# A nanobody against a Campylobacter helix-turn-helix transcriptional regulator

Target sequence: MKNEAALAVGARLASVRKAENLKQIQMAKKFDVSPRIYSYIESGVSPLRPEMMIILFKEFKVDLQWLITGEAIPTSKEVLNTMRVK

Starting nanobody sequence: QVQLQESGGGLVQAGGSLRLSCAASGSIDDNTFMGWYRQAPGKQREFVAISYKTDTEYAGSVKGRFTISRDNAKNTVYLQMNSLEPEDTAVYYCNVLSVYDSYWGQGTQVTVSA

This is the structural model for those sequences.
């Protein structure tokens, strides 16, 4: 069963992937999950995994507060500009 | 629901050290992130440090000076702040983050005098 939080997190994850010009199979490889599992996470069928959050933070420079809640805690002008584009 | 209580803030001279603590109430499992953010007067809240299991990450401005650690038996996260500078003056907030929720403490004031 999907829930609103999982749907929203999955959509924001998809936006991160699209901003990096990556396909789902490439993301799945980066997170060491199957493409099917990755697709489920992006669609909100399966929850985001905490191990993926670390990779998103360290490698993709994703604001984890934004990823989880949809509301960023601005830390720089770069983060603020990214929020304004979306 | 998680409730967070920070402590350990205060006034310190530049070059000094402080250790912040944040005790979490409620159920915290191994799949949660615990961390610290800060908000200086007239600025927005910013990331300081985060801990997940054995992984830690720091804001560039504090790396090498601040160390985050956690005691899972006490549901407590710590921030050891060394070589403090006046620019570190802020209210420091504890945060617990899971894949669905984010919880914040009330904050503790740290003031670093020149």
């Amino acid at each position: 069963m999907k829930n609103e939080a999982a749907l929203a997190v999955g959509a924001r994850l998809a936006s991160v992937r699209k901003a990096e010009n990556l396909k789902q199979i490439q993301m799945a490889k980066k997170f060491d999950v199957s493409p099917r599992i990755y697709s489920y996470i992006e669609s909100g069928v399966s929850p985001l995994r905490p191990e993926m959050m670390i990779i998103l933070f360290k490698e993709f420079k994703v604001d984890l507060q934004w990823l989880i809640t949809g509301e960023a805690i601005p830390t720089s002008k770069e983060v603020l500009n990214t929020m304004r584009v979306k | 629901q998680v409730q967070l209580q920070e402590s350990g803030g205060g006034l310190v001279q530049a070059g000094g050290s402080l250790r912040l603590s944040c005790a979490a109430s409620g159920s915290i499992d191994d799949n949660t992130f615990m961390g610290w953010y800060r908000q200086a007067p007239g600025k927005q809240r910013e990331f300081v440090a985060i801990s997940y299991k054995t992984d830690t990450e720091y804001a560039g401005s504090v790396k090498g000076r601040f160390t985050i650690s956690r005691d899972n038996a006490k549901n407590t996260v710590y921030l050891q702040m060394n070589s403090l500078e006046p620019e570190d003056t802020a209210v420091y907030y504890c945060n617990v983050l899971s894949v669905y929720d984010s919880y914040w403490g009330q904050g503790t004031q740290v003031t670093v005098s020149a």

The site on the target combines helical residues (P50, E51, M53, I54, F57, K58, L64, Q65, I68, T69) with loop residues (P47, L48, R49, D63, I73). All three binder CDRs and part of the framework reach it. Numbering is sequential along each chain and follows no antibody scheme. Every structure and change in binding described here is a computed prediction, unconfirmed by measurement.

## The CDR3 tip and its neighboring loops

Assessed Y100W; the binder is predicted to outperform the running best, here the starting nanobody. In CDR3, tyrosine lies against target A5, A6 and P47, whereas tryptophan meets K2 and P47. The broader ring may cover the proline better. Binder D55 also gains contact with target I54. W100 is carried forward.

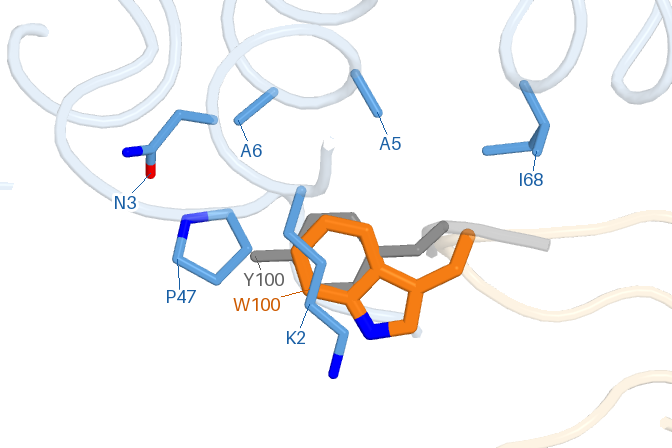
Y100W beside target K2, A5, A6 and P47, with the old side chain gray, the new one orange and target residues blue. These views use one predicted model apiece and draw its polar contacts as dashes; the text goes by what most predictions agree on, which may be fewer bonds.

For binding to the target, Y52I+D55V+N95S is predicted to be strongly detrimental. In CDR2, residue 52 trades target P50 for I54, and V55 gives up both I54 and the salt bridge to K58, which binder E57 takes over. In CDR3, S95 keeps the hydrogen bond to target Q65, but framework Y37 loses its own. Any of these changes could contribute.

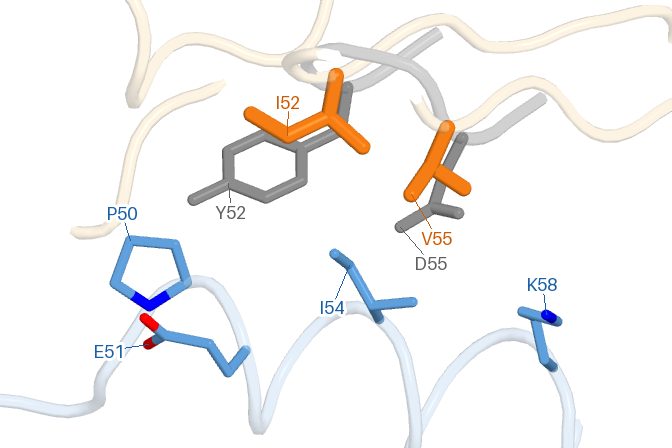
Y52I+D55V near target P50, E51, I54 and K58.

Note: N31D+I50L+S102P is expected to weaken the complex greatly. D31 in CDR1 still touches target P50 but brings a negative charge near E51, while L50 in CDR2 keeps contact with target F57. P102 in CDR3 meets target T69 and lacks serine's hydrogen bond to Q65, and binder Y37 also loses its bond to Q65. Repulsion and lost bonds are both plausible costs.

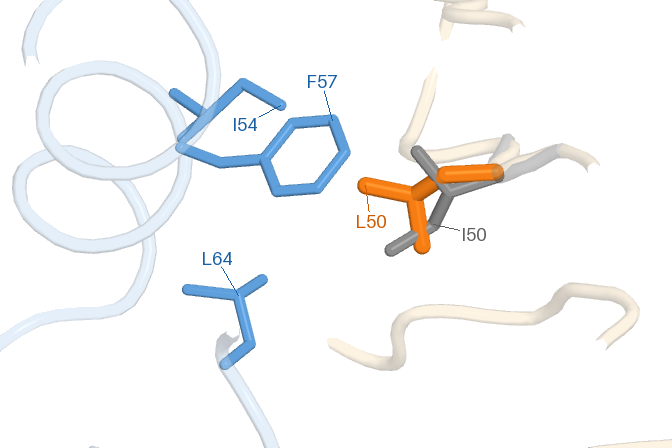
I50L near target I54, F57 and L64, with the old binder laid onto the new pose.

## The hydrophobic center and its rim

Assessed L97R; the binder is predicted to fall far below the running best. This CDR3 leucine nestles among target M53, L64 and I68, and with arginine no reliable binding arrangement emerges. A long, charged side chain probably cannot settle into such a nonpolar patch.

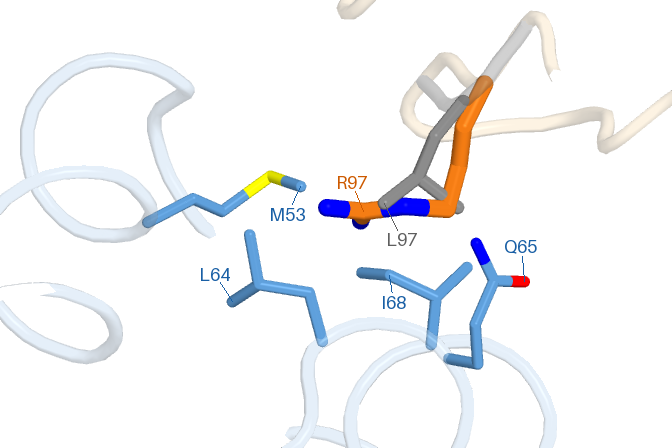
L97R near target M53, L64, Q65 and I68, with the variant laid onto the earlier design's pose.

For binding to the target, I50F+D55E is predicted to be beneficial. In CDR2, F50 keeps contact with target F57, now ring against ring. E55 stays beside target I54, while the salt bridge to K58 passes to binder E57. Binder Y52 gains a hydrogen bond to target E51. This design cannot apportion the gain, and both substitutions join the running best.

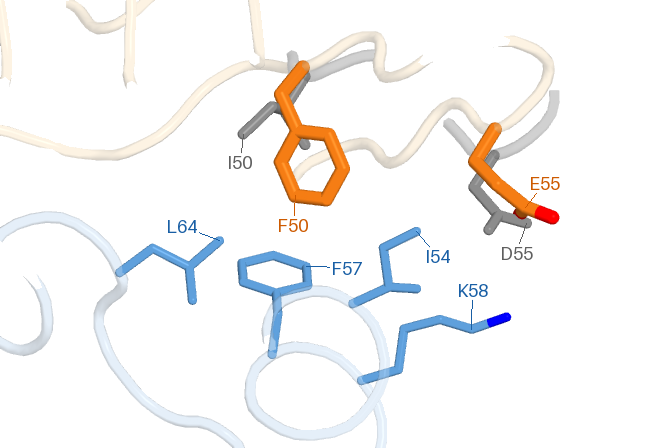
I50F+D55E near target I54, F57, K58 and L64.

Note: Y52S+L97F is expected to weaken the complex substantially. Binder Y52 covers target P50 and I54 and bonds to E51, whereas serine only grazes I54. F97 reaches the same three target residues as leucine. The missing tyrosine is the visible loss, though a poorly fitting phenylalanine cannot be excluded.

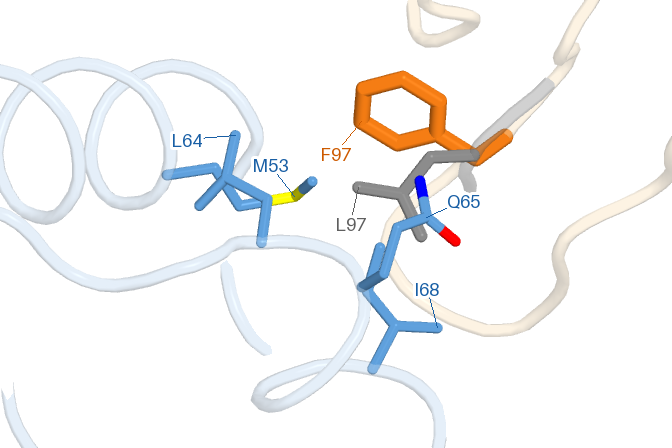
L97F beside target M53, L64, Q65 and I68.

Assessed T32S; the binder is predicted to perform much like the running best. Neither side chain at this CDR1 position makes lasting contact with the target, so removing a methyl group probably matters little. T32 stays.

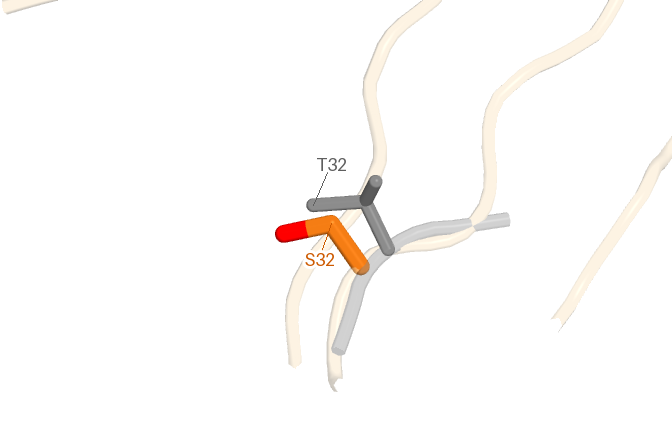
T32S, with no target residue close enough to be drawn.

## Along CDR3 and across to CDR2

For binding to the target, S98H+V99L+W100E is predicted to be highly detrimental. Binder S98 only brushes the target, and histidine finds no stable contact. L99 loses valine's hold on target L48 and P50, and E100 leaves P47 for A5. Binder Y37 and Y52 also lose hydrogen bonds, suggesting a disturbance that spreads beyond the loop.

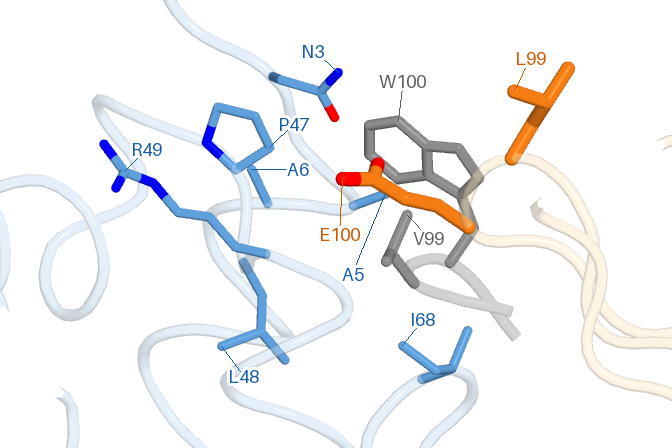
V99L+W100E near target A5, P47, L48 and R49.

Note: Y52E+L97Y+V99T is expected to weaken the complex severely. The model cannot place this binder with confidence. All three original side chains rest on nonpolar target surface around P50, M53 and I54, and each replacement is more polar. That mismatch is a likely cause, though the individual costs are unknown.

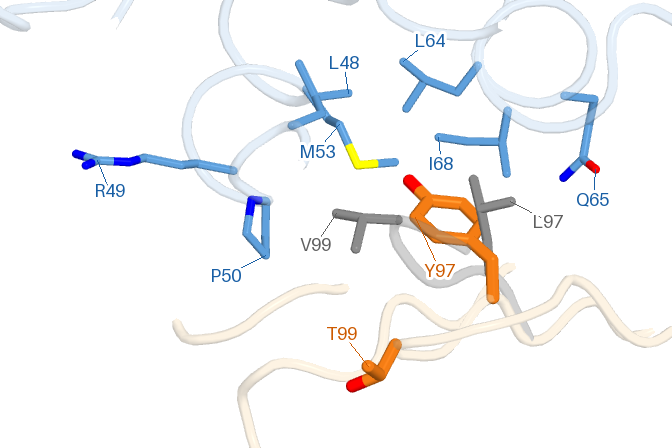
L97Y+V99T near target L48, P50, M53, L64 and I68, with the variant laid onto the earlier design's pose.

Assessed N95H+L97K+D101F; the binder is predicted to do far worse than the running best. Beforehand, binder N95 bonds to target Q65, L97 occupies the nonpolar patch and D101 skims target I68. Afterward, no dependable pose appears. Lysine at 97 could suffice to explain this, by analogy with arginine, but it is not tested alone.

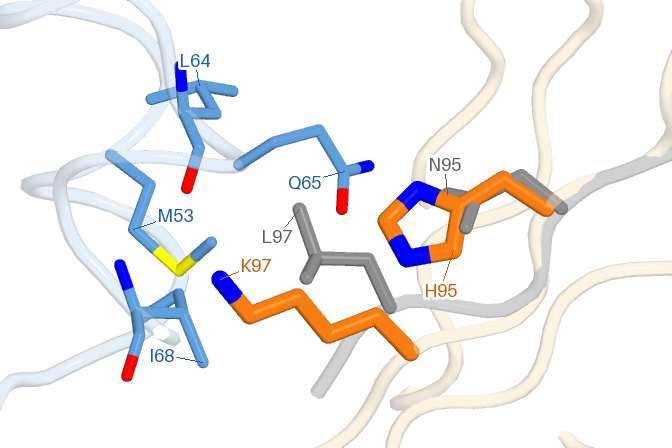
N95H+L97K near target M53, L64, Q65 and I68, with the variant laid onto the earlier design's pose.

## Around target F57 and Q65

For binding to the target, E57W+S102H is predicted to be very detrimental. Binder W57 keeps contact with target F57 and K58 and adds I54, but cannot form glutamate's salt bridge. H102 touches target T69 instead of bonding to Q65, and binder Y52 loses its bond to E51. The added bulk apparently does not repay these losses.

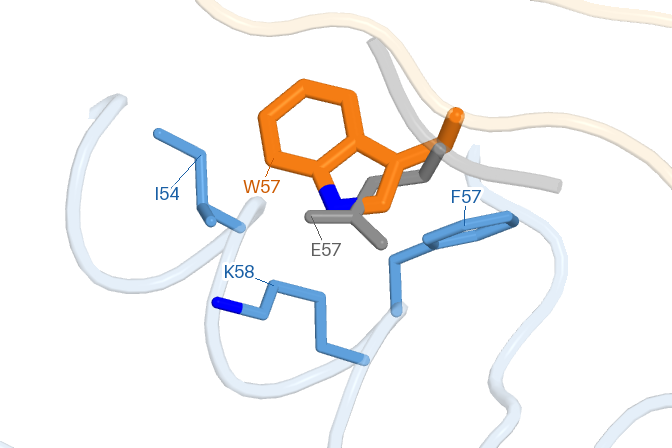
E57W beside target I54, F57 and K58.

Note: F50I+W100Y is expected to weaken the complex. Both positions revert to their starting residues. Binder I50 only grazes target F57 and L64, while Y100 again lies against target A5, A6 and P47. Binder E55 gains a salt bridge to target K58, which seemingly cannot make up for the smaller side chains.

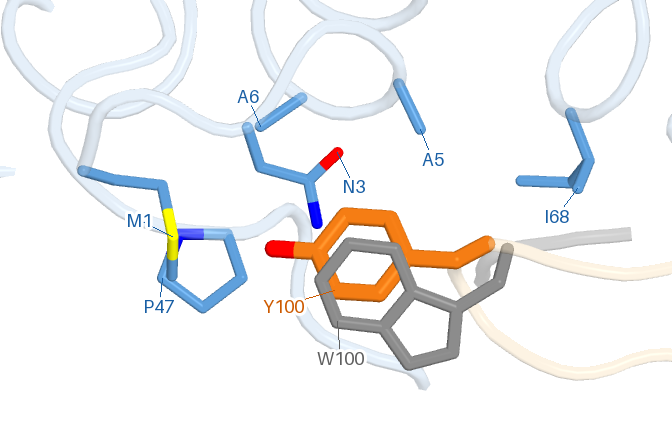
W100Y near target A5, A6, P47 and I68.

Assessed D30E+E57L+N95T; the binder is predicted to improve on the running best. Residue 30 in CDR1 stays clear of the target, and T95 preserves the bond to target Q65. L57 gives up the salt bridge but lies along target I54, F57 and K58, a largely nonpolar surface that plausibly suits leucine. Elsewhere, binder F33 gains target L64, F50 leaves target F57, and Y37 shifts a hydrogen bond from Q65 to D63. No single substitution can be credited, and all three are kept.

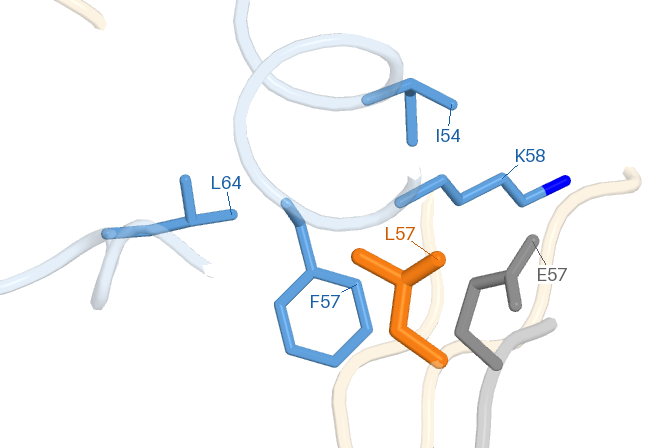
E57L beside target I54, F57, K58 and L64.

For binding to the target, S98W+W100E+S102N is predicted to be detrimental. Binder W98 merely brushes target I68, as serine does. N102 preserves the bond to target Q65 and adds contact with T69. E100 loses target P47, making the missing tryptophan there the likeliest cost.

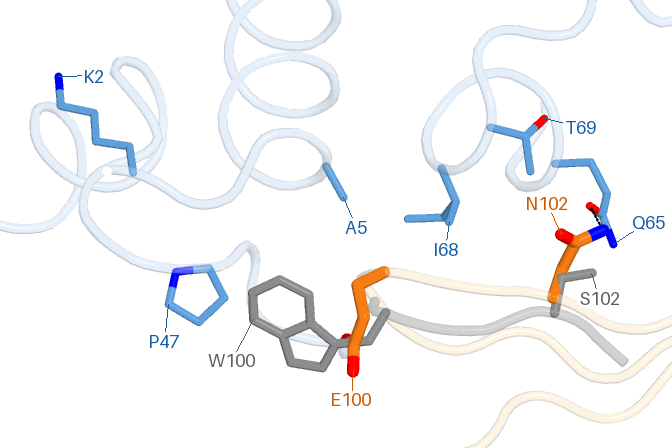
W100E+S102N near target A5, P47, Q65, I68 and T69.

## The target's helical face

Note: F33H+L57W+Y58T is expected to weaken the complex sharply. In CDR1, F33 spans target P50, M53, I54 and L64, while the more polar histidine keeps only the first two. Binder W57 loses target I54, and T58 loses tyrosine's glancing contact with target F57. Binder Y52 and K53 also let go of target E51. Reduced cover over I54 may be part of the cost.

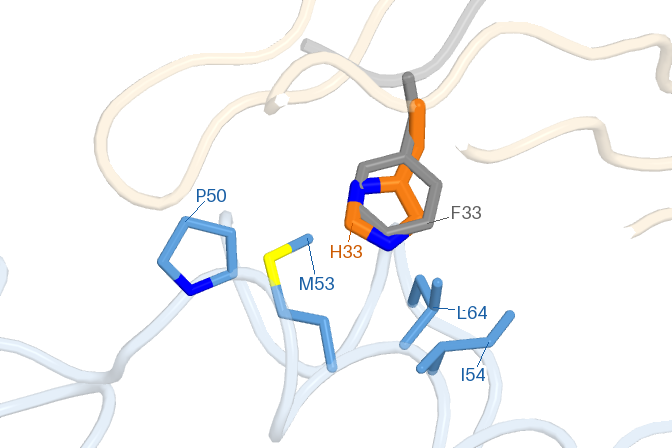
F33H near target P50, M53, I54 and L64.

Assessed F50I; the binder is predicted to underperform the running best. Binder F50 now rests against target L64, and isoleucine makes no sustained contact. This isolated change supports phenylalanine here, probably for its longer reach.

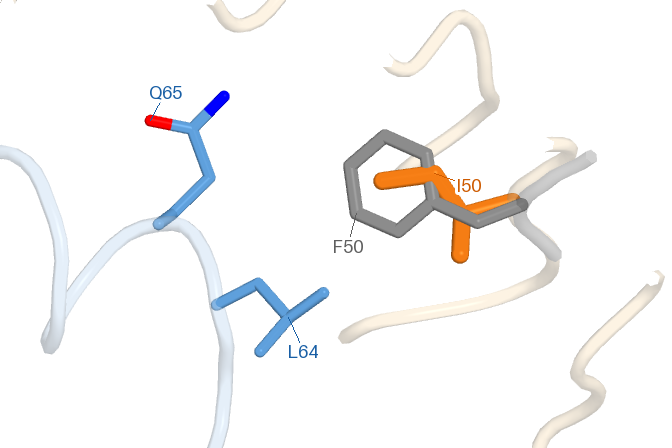
F50I near target L64 and Q65.

For binding to the target, L97S is predicted to be severely detrimental. Leucine touches target M53, L64, Q65 and I68, while serine leaves the binder without a credible pose. A small polar residue thus fares poorly too, suggesting that the patch needs nonpolar filling as well as freedom from charge.

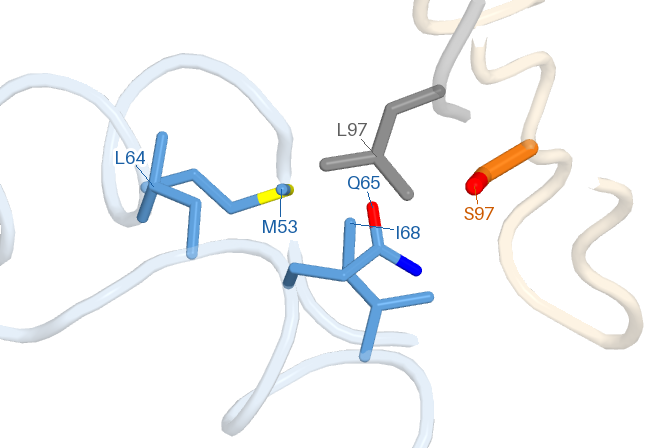
L97S near target M53, L64, Q65 and I68.

Note: N31Y is expected to leave the complex essentially unchanged. Both side chains at this CDR1 position touch only target P50, so the ring appears to add nothing useful. N31 stays.

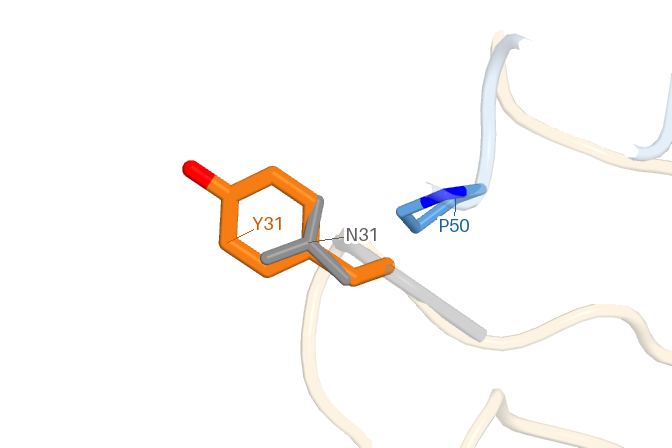
N31Y beside target P50.

## The assembled interface

The overall best design carries D30E+I50F+D55E+E57L+N95T+Y100W. It is predicted to bind far better than the starting nanobody, with a confidently modelled interface.

Final sequence: QVQLQESGGGLVQAGGSLRLSCAASGSIDENTFMGWYRQAPGKQREFVAFSYKTETLYAGSVKGRFTISRDNAKNTVYLQMNSLEPEDTAVYYCTVLSVWDSYWGQGTQVTVSA

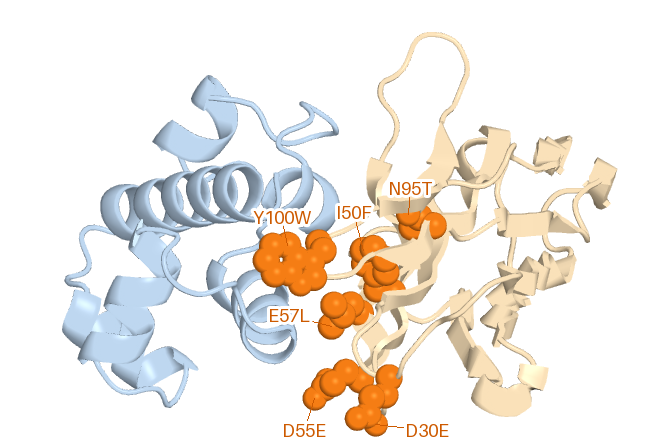
The whole final complex, with the target pale blue, the binder pale orange and side chains that differ from the start as orange spheres.

## What the predictions favor

The predictions favor a nonpolar center, with binder L97 against target M53, L64 and I68. Single substitutions also support F50 near target L64 and W100 against target P47, each over a smaller residue. Evidence from combined substitutions favors keeping binder F33, Y52 and V99 around target P50, with L57 along target I54 and F57.

At the rim, the favored design supplies matched polar partners. Binder Y52 and K53 engage target E51, E55 pairs with K58, Y37 bonds to D63 and the Q65 backbone, and the small hydroxyl side chains of T95 and S102 bond to Q65. Binder positions 31 and 32 tolerate tyrosine and serine, respectively, without gain.

The clearest thing to avoid is a charged or small polar residue at binder position 97. More tentatively, the predictions disfavor glutamate at 100, tryptophan at 57, an acid at 31 near target E51, removing the ring at 33 or 52, and side chains at 102 that lose the bond to target Q65.